A binder for this site faces a mixed chemical problem. The target, an antitoxin (the sequence may be a single domain of it), presents helices and loops on which acidic and basic side chains lie among methionines, leucines and prolines. An antibody Fv has to cover the nonpolar patches while accommodating the charges beside them.

Target sequence: MEKPEVLWTRIEVNPRIMLGKPVIRGTRIPVELILRKLSEGATEEMLLEAYPHLTREDIRAALAFAAALLANEESLTL

Starting Fv: VH: QVQLQESGPGLVKPSETLSVTCTVSGGSISSHDDDWGWIRQPPGKGLEWIGSILFGRDILYNPSLKSRVTISVDTSKNQFSLKLSSVTAADTAVYYCARTAMVLVESGGRSSLEKTAHWGQGTLVTVSS VL: DIQMTQSPSTLSASVGDSVTITCRASQSINRVLAWYQQKPGKAPKLLIYKASKLASGVPSRFSGSGSGTEFTLTISSLQPDDFATYYCQQDWDTPYTFGQGTKLEIK

A model of the two together, with the target as the first chain:
């Protein structure tokens, strides 16, 4: 398993792609799509099957990116 | 149960702008999981992709049409529209809107992401004086 | 742009025959190829996605195979309803492109 900081090199924020939303580098696949499919019950293997541009490391990078964002959140009101 | 229906004028004069609107029901045009596209077919000929809204955000166009084409979204009416400027007789075609998505399907204790595709019935737009 | 070339352009066959239609991509599209069926006056209908996966409600006499640049659609035991035009389409990379079509006619 790659270290978190190496996984983040797989994430790209580019204003010309998805209006600057985080995507998997080299694709237009948004990080939020990966997270949403996982939250709906898709497995890592299902995502790899459904989106052939993705690697397993890309899926893990999406998760690491989200975890880092939450770790920097100062408050969360539910 | 997603359904799509194209509407617009059937006749457009040369050099004017062709406009077709796709009305979506049974789903939301704001969905970030879906692709929403425009495809056309000249009478008796093959299919040509015009452009798509990918994942509800990114609008991409066929480079062959990019200088003349605009796709827009009206979320309040659950519609997306195609405008093609400076039309000629070569732009006469049936214009289709379509939705594709990868949908989680559970059957027999197993899950998979399956592709679904929904096309409108198409609307013929004729470019003629 | 990735060009998709279908062969043959027209195919004549009888009910009960098995036929194969081929589609070639000008560069690798992995397995990201769809097959559509279209009847006159109707919108295309998805038959196969990701080269070999049957879409919901499609009879098992339709099958697809291939990866990279070479793909096939096979229709076994042709039924009268199968006489139509078939298109392959790649959505691996933009612009998305279709083959020129194969018209399957009754002999």
């Amino acid at each position: 398993m790659e270290k978190p900081e190496v996984l983040w090199t797989r994430i790209e924020v580019n204003p010309r792609i998805m209006l600057g939303k985080p995507v998997i580098r080299g694709t237009r696949i948004p990080v939020e799509l990966i997270l949403r499919k996982l939250s709906e019950g898709a497995t890592e293997e299902m995502l790899l099957e459904a989106y052939p541009h993705l690697t397993r490391e890309d899926i893990r990078a999406a998760l690491a990116f989200a975890a880092a964002l939450l770790a920097n959140e100062e408050s969360l009101t539910l | 149960q997603v359904q799509l229906q194209e509407s617009g004028p059937g006749l457009v004069k040369p050099s004017e702008t062709l406009s077709v609107t796709c009305t979506v029901s049974g789903g939301s045009i704001s969905s970030h999981d879906d692709d929403w596209g425009w495809i056309r077919q000249p009478p008796g000929k093959g299919l040509e992709w015009i452009g798509s809204i990918l994942f509800g955000r990114d609008i991409l166009y066929n480079p062959s049409l990019k200088s003349r084409v605009t796709i827009s979204v009206d979320t309040s009416k659950n519609q997306f529209s195609l405008k093609l400027s400076s039309v000629t007789a070569a732009d006469t075609a049936v214009y289709y809107c379509a939705r594709t998505a990868m949908v989680l399907v559970e059957s027999g204790g197993r899950s998979s992401l399956e592709k679904t595709a929904h096309w409108g019935q198409g609307t013929l737009v004729t470019v003629s004086s | 742009d990735i060009q998709m070339t279908q062969s043959p352009s027209t195919l004549s066959a009888s009910v009960g025959d098995s036929v194969t239609i081929t589609c070639r991509a000008s560069q690798s599209i992995n397995r990201v190829l769809a097959w559509y069926q279209q009847k006159p006056g109707k919108a295309p209908k998805l038959l196969i996605y990701k080269a070999s996966k049957l879409a919901s409600g499609v009879p098992s006499r339709f099958s697809g195979s291939g990866s990279g640049t070479e793909f096939t659609l096979t229709i076994s035991s042709l039924q009268p309803d199968d006489f139509a035009t078939y298109y392959c389409q790649q959505d691996w990379d933009t612009p998305y492109t279709f083959g020129q079509g194969t018209k399957l006619e009754i002999k």

Every structure and outcome here comes from computational prediction, and none from an experiment. Residues are numbered sequentially along each chain. Binder residues are marked VH or VL, and all others belong to the target.

At the start, CDR-H1 faces target E32, R36 and K37, CDR-H2 lies over M18 and R28, CDR-H3 covers M46 to Y51, and the VL loops meet E49, P52 and H53. Each candidate is made from the best design so far, called the reference, and compared with it.

## Candidate 1

Q: What does VH F55M + R57Q + S111K do to the starting design?

A: It ranks better and becomes the reference. In CDR-H2, VH R57 had a salt bridge to target E32 but sat close to the like charge of K21. Glutamine gives up the bridge and hydrogen-bonds to K21, which plausibly relieves repulsion. VH M55 keeps the phenylalanine's contacts with M18, P30 and L33, and VH K111 in CDR-H3 rests on M46 as serine did. Credit cannot be divided among the substitutions here.

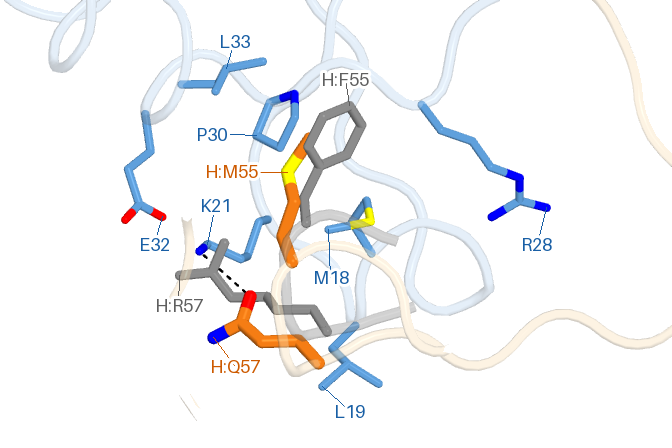
VH F55M and R57Q near target M18, K21, P30, E32 and L33, with old side chains in gray, new ones in orange and target residues in blue. Here and below, any dashes link polar atoms that lie close in one sampled model; the description keeps to bonds found in a majority of the models.

## Candidate 2

Q: How does VH L54I + D58S + L60W fare in CDR-H2?

A: It scores below the reference. VH S58 keeps the aspartate's hydrogen bond to the target M18 backbone but loses the salt bridge to R28. VH I54 only grazes M18, where leucine packed, while VH W60 adds contact with I17. The lost charge pair is a plausible cause, though not an isolated one.

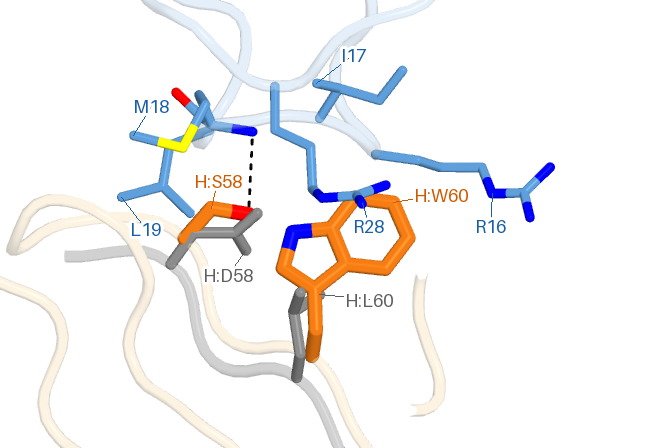
VH D58S and L60W beside target I17, M18 and R28.

## Candidate 3

Q: What follows from VH D58N alone?

A: The candidate ranks far worse. Asparagine still lies against target M18, but both the backbone hydrogen bond and the R28 salt bridge disappear. Since the two side chains are nearly the same size, the carboxylate appears to be what matters.

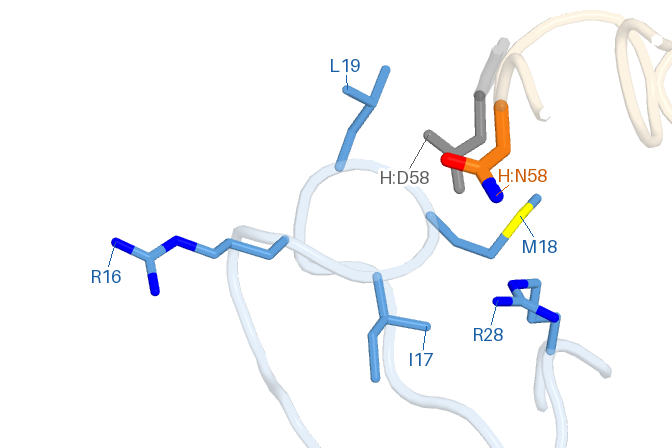
VH D58N with target M18 and R28.

## Candidate 4

Q: In CDR-L2, how does VL K50R compare?

A: Predicted binding is stronger, and the substitution is carried forward. Lysine hydrogen-bonded to the backbone of target E49 and packed on A50. Arginine bonds to the A50 backbone and lies against P52. The charge is unchanged, so the longer reach and flat guanidinium group probably suit this helix end better.

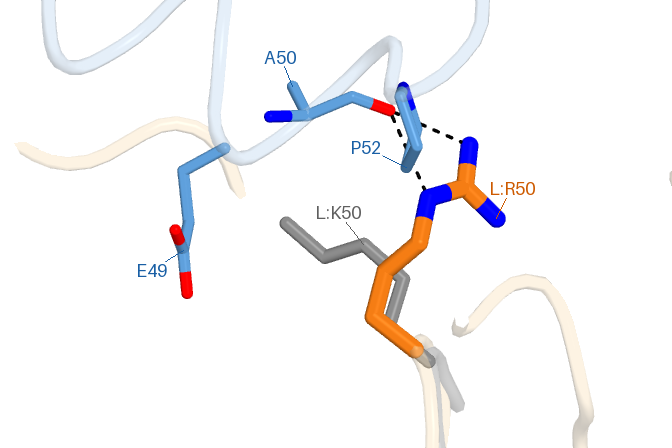
VL K50R near target E49, A50 and P52.

## Candidate 5

Q: What is the effect of VH D58R + S112N + L113R?

A: It ranks far lower, and the complex can no longer be modelled with confidence. The old contacts suggest two hazards. VH R58 replaces the partner of target R28 with a like charge, and VH R113 puts a charge where leucine nestled among K37, M46, L47 and A50. VH S112 had only brushed M46.

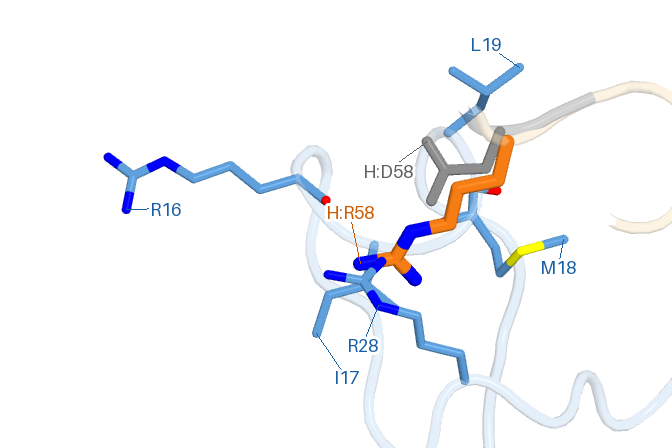
VH D58R, laid onto the earlier design's pose, near target M18 and R28.

## Candidate 6

Q: What happens when VH K111S restores the starting residue?

A: The ranking is about the same, so the reference keeps lysine. Either side chain packs on target M46. This suggests that the gain in candidate 1 came mainly from its CDR-H2 substitutions.

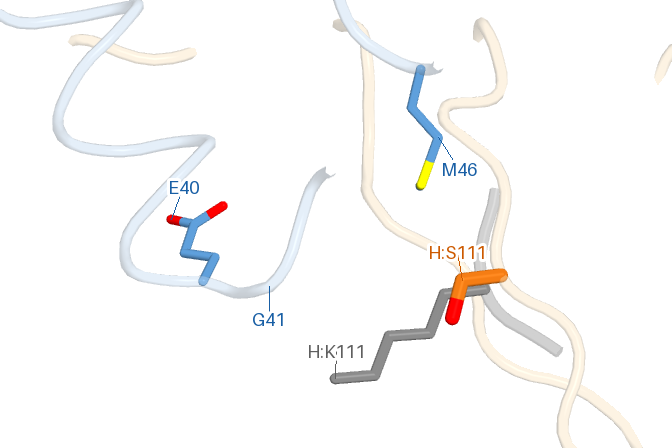
VH K111S beside target E40, G41 and M46.

## Candidate 7

Q: Where does VH L113E + VL D91L rank?

A: Far below the reference, with no reliable pose predicted. VL D91 in CDR-L3 had hardly touched target H53, whereas VH L113 sat against the largely nonpolar patch of M46, L47 and A50. Both charges tried at VH 113 accompany a lost pose, which points to a need for hydrocarbon, although neither was tested alone.

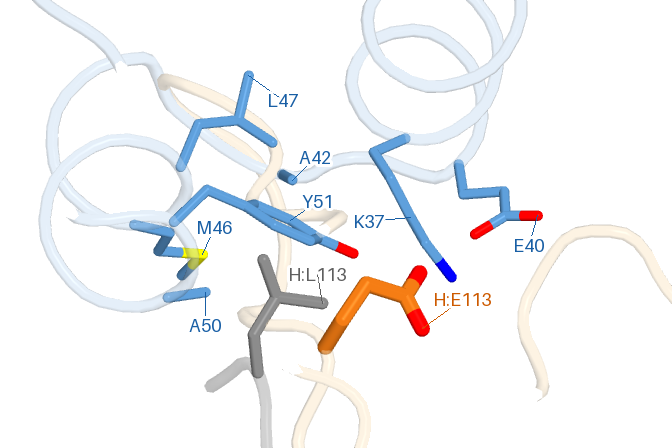
VH L113E, laid onto the earlier design's pose, among target K37, M46, L47 and A50.

## Candidate 8

Q: And VL D91S by itself?

A: It ranks lower. The aspartate's faint contact with target H53 goes. Nearby, VL R50 gains a salt bridge to E49 while VL K53 stops packing on it. These contacts do not explain the drop; the aspartate may help shape the binder's own loops.

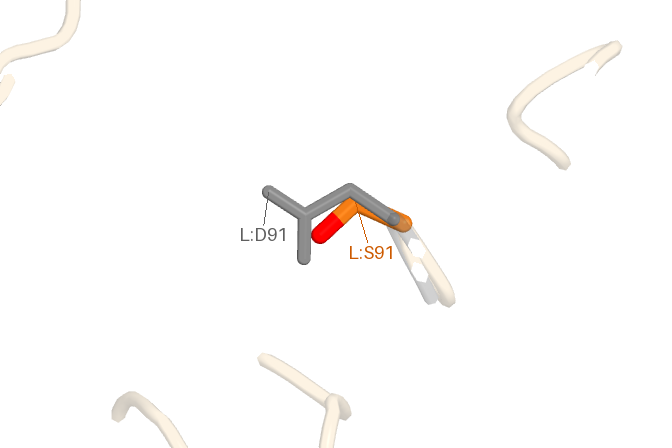
VL D91S, with no target residue close enough to be drawn.

## Candidate 9

Q: How does VH L60E + VL W92G turn out?

A: Predicted binding is much weaker. VL W92 in CDR-L3 covered target P52 and H53 and made a backbone hydrogen bond to H53, while glycine scarcely reaches H53. VH E60 keeps the leucine's packing on R28 and adds a salt bridge, yet the pair still loses. Removing the broad indole surface is the likelier cause.

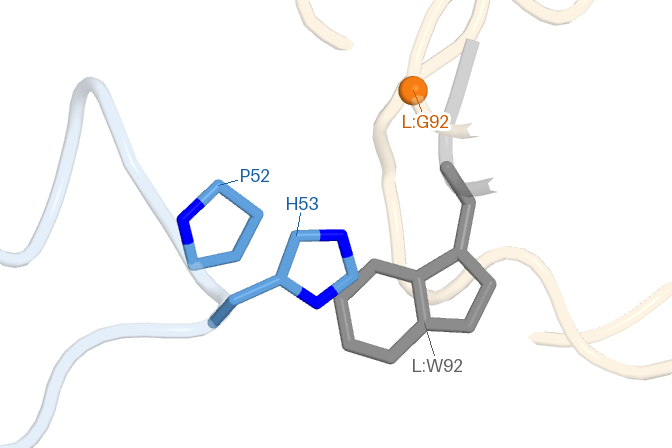
VL W92G next to target P52 and H53.

## Candidate 10

Q: What comes of VH D33K + L54D?

A: The candidate scores far below the reference. In CDR-H1, VH D33 paired with target R36 and K37 despite the nearby E40. Lysine pairs with E40 but confronts R36. VH D54 trades packing on M18 and R28 for a salt bridge to R28, and VH H32 loses its hydrogen bonds to E32 and R36. The new charge pairs apparently cannot repay these losses.

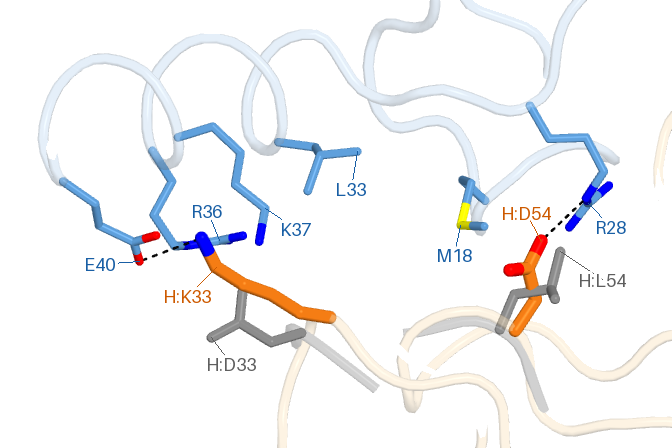
VH D33K and L54D with target M18, R28, R36, K37 and E40.

## Candidate 11

Q: What does VL N30D do in CDR-L1?

A: It ranks worse. Both side chains merely skim target P52, and the contacts around E49 shift as in candidate 8. Nothing direct accounts for the result, though extra negative charge may be unwelcome in a loop that faces E49.

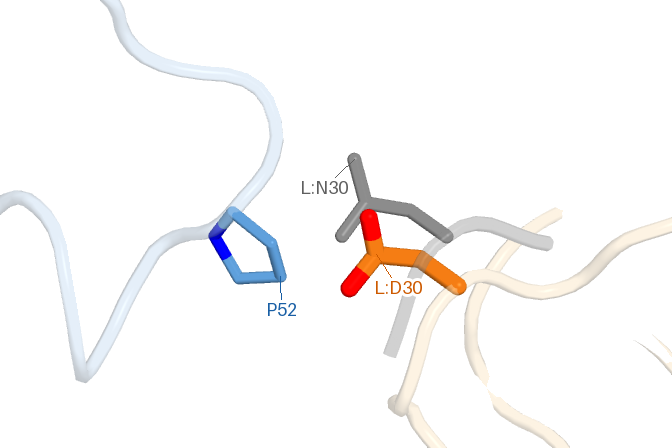
VL N30D near target P52.

## Candidate 12

Q: How does VH M55L + D58E compare?

A: It scores above the reference and replaces it. VH E58 retains the bond to the target M18 backbone and the R28 salt bridge, and now also packs on I17 and R28. VH L55 holds M18 and P30 but lets go of L33. The longer acid may fit better, but the gain belongs to the pair.

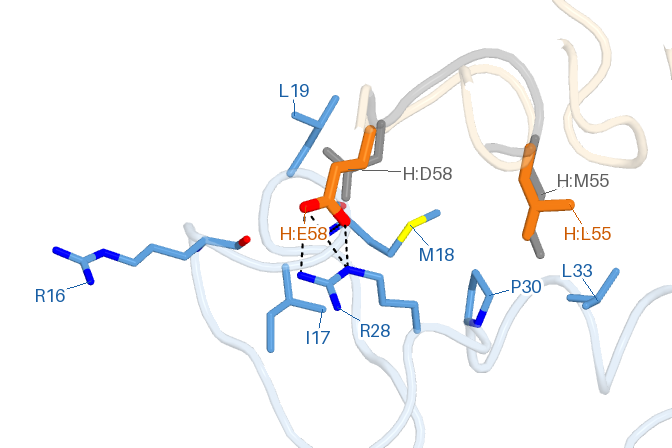
VH D58E and M55L among target I17, M18, R28, P30 and L33.

## Candidate 13

Q: What is the result of VH L55E + L60Y?

A: It ranks far worse. VH E55 touches target M18, P30 and L33, but sets a carboxylate against nonpolar surface, probably at a cost in lost hydration. VH Y60 packs on R28 as leucine did, while VH E58 loses its packing there and VH Q57 its packing on K21.

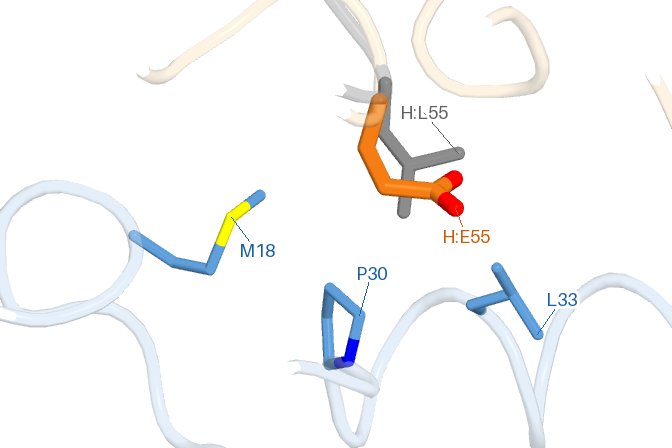
VH L55E against target M18, P30 and L33.

## Candidate 14

Q: How does VH H32K + VL N30D + VL R31Q fare?

A: Its predicted binding is weaker. VH K32 keeps the backbone bond to target R36, loses the histidine's hold on E32 and approaches the like charge of K21. VL Q31 makes no lasting contact, whereas arginine bonded to the L48 and E49 backbone and packed on P52. VL N30D already ranked lower alone, so the cost of the other two is uncertain.

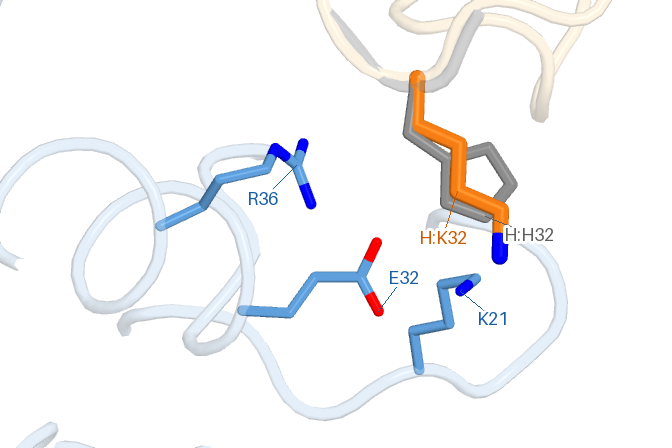
VH H32K with target K21, E32 and R36.

## Candidate 15

Q: What happens with VH D33N + L55R?

A: It falls far below the reference. VH N33 loses the salt bridges to target R36 and K37 and hardly contacts either. VH R55 leaves M18 and brings a charge onto P30 and L33. Either change could be responsible, and each echoes an earlier loss at its position.

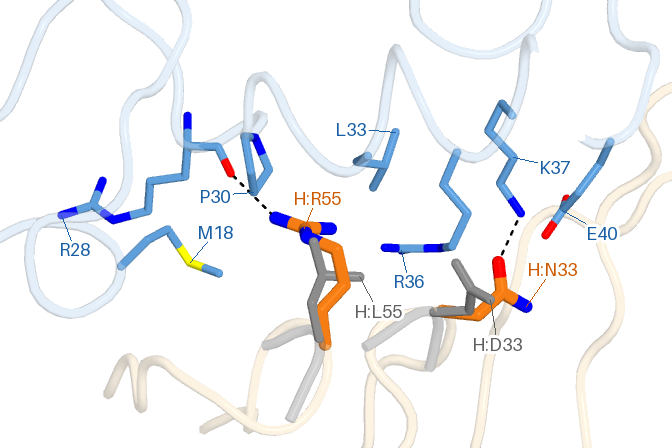
VH L55R and D33N near target M18, P30, L33, R36 and K37.

## Candidate 16

Q: Where does VH L55F + K111H rank?

A: Lower than the reference. VH F55 adds target L33 to the leucine's contacts with M18 and P30, and VH H111 stays on M46. VL R50 moves its hydrogen bond from the A50 backbone to that of E49. The contacts give no clear cause, though the rigid ring at VH 55 may fit less well.

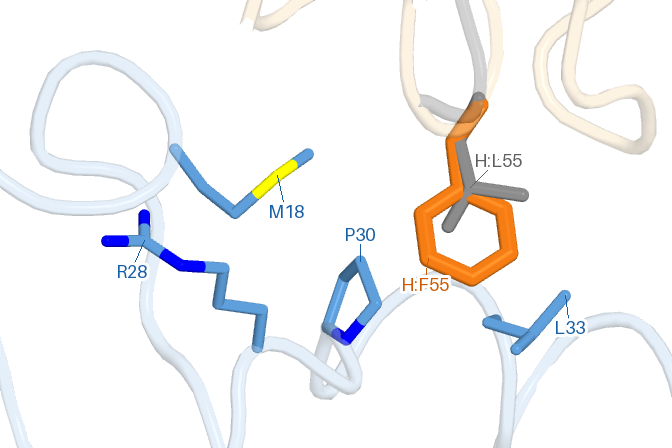
VH L55F beside target M18, P30 and L33.

## Candidate 17

Q: What does VH L60I + S112F change?

A: The ranking is essentially level, and the reference stays. VH I60 loosens the contact with target R28, and VH F112 only brushes M46, as serine did. Both positions seem to tolerate these changes, unless their effects cancel.

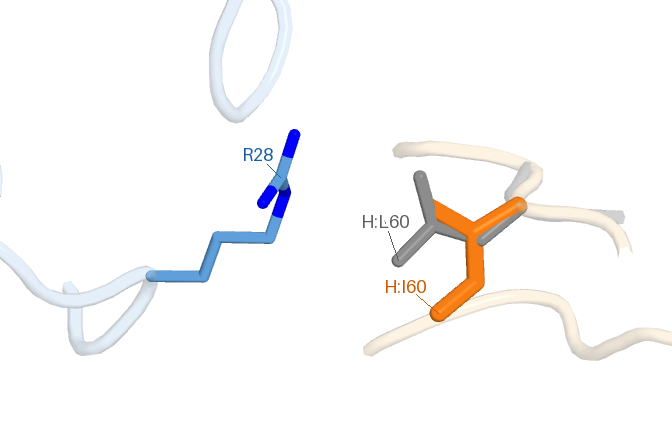
VH L60I next to target R28.

## What the target wants

The best design overall is candidate 12, which carries VH F55L + R57Q + D58E + S111K and VL K50R relative to the start. It ranks far better than the starting Fv, and its interface is predicted with confidence.

Final Fv: VH: QVQLQESGPGLVKPSETLSVTCTVSGGSISSHDDDWGWIRQPPGKGLEWIGSILLGQEILYNPSLKSRVTISVDTSKNQFSLKLSSVTAADTAVYYCARTAMVLVESGGRKSLEKTAHWGQGTLVTVSS VL: DIQMTQSPSTLSASVGDSVTITCRASQSINRVLAWYQQKPGKAPKLLIYRASKLASGVPSRFSGSGSGTEFTLTISSLQPDDFATYYCQQDWDTPYTFGQGTKLEIK

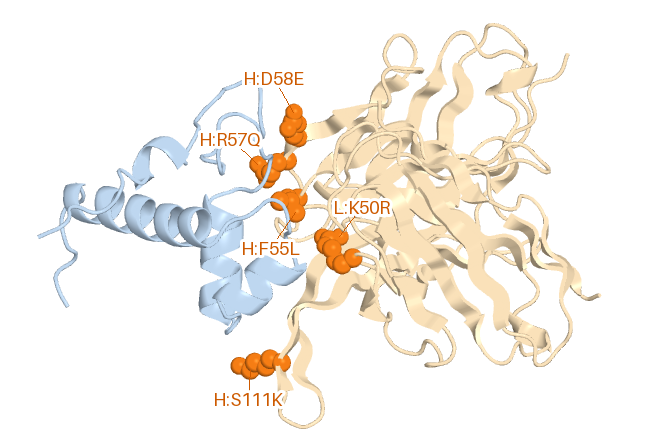
The whole final complex, with the target in pale blue, the binder in pale orange and side chains that differ from the start as orange spheres.

The predictions favor acids where the target's basic residues are exposed: glutamate or aspartate at VH 58, for R28 and the M18 backbone, and aspartate at VH 33, for R36 and K37. Beside K21, they lean toward neutral glutamine at VH 57. At the helix end around A50 and P52, they prefer arginine to lysine at VL 50.

The nonpolar patches appear to want leucine or methionine at VH 55 over M18 and P30, leucine at VH 54 on M18, leucine at VH 113 against M46, L47 and A50, and tryptophan at VL 92 over P52 and H53. Much of this evidence comes from combined substitutions, as does the case for keeping VH H32 and VL R31. There is some latitude at VH 111, and perhaps at VH 60 and 112.

The predictions argue against neutralizing or reversing the key acids, placing charge on the nonpolar patches, and giving up packing for a new salt bridge. They also favor keeping VL N30 and D91, since even residues at the fringe of the interface can affect the ranking.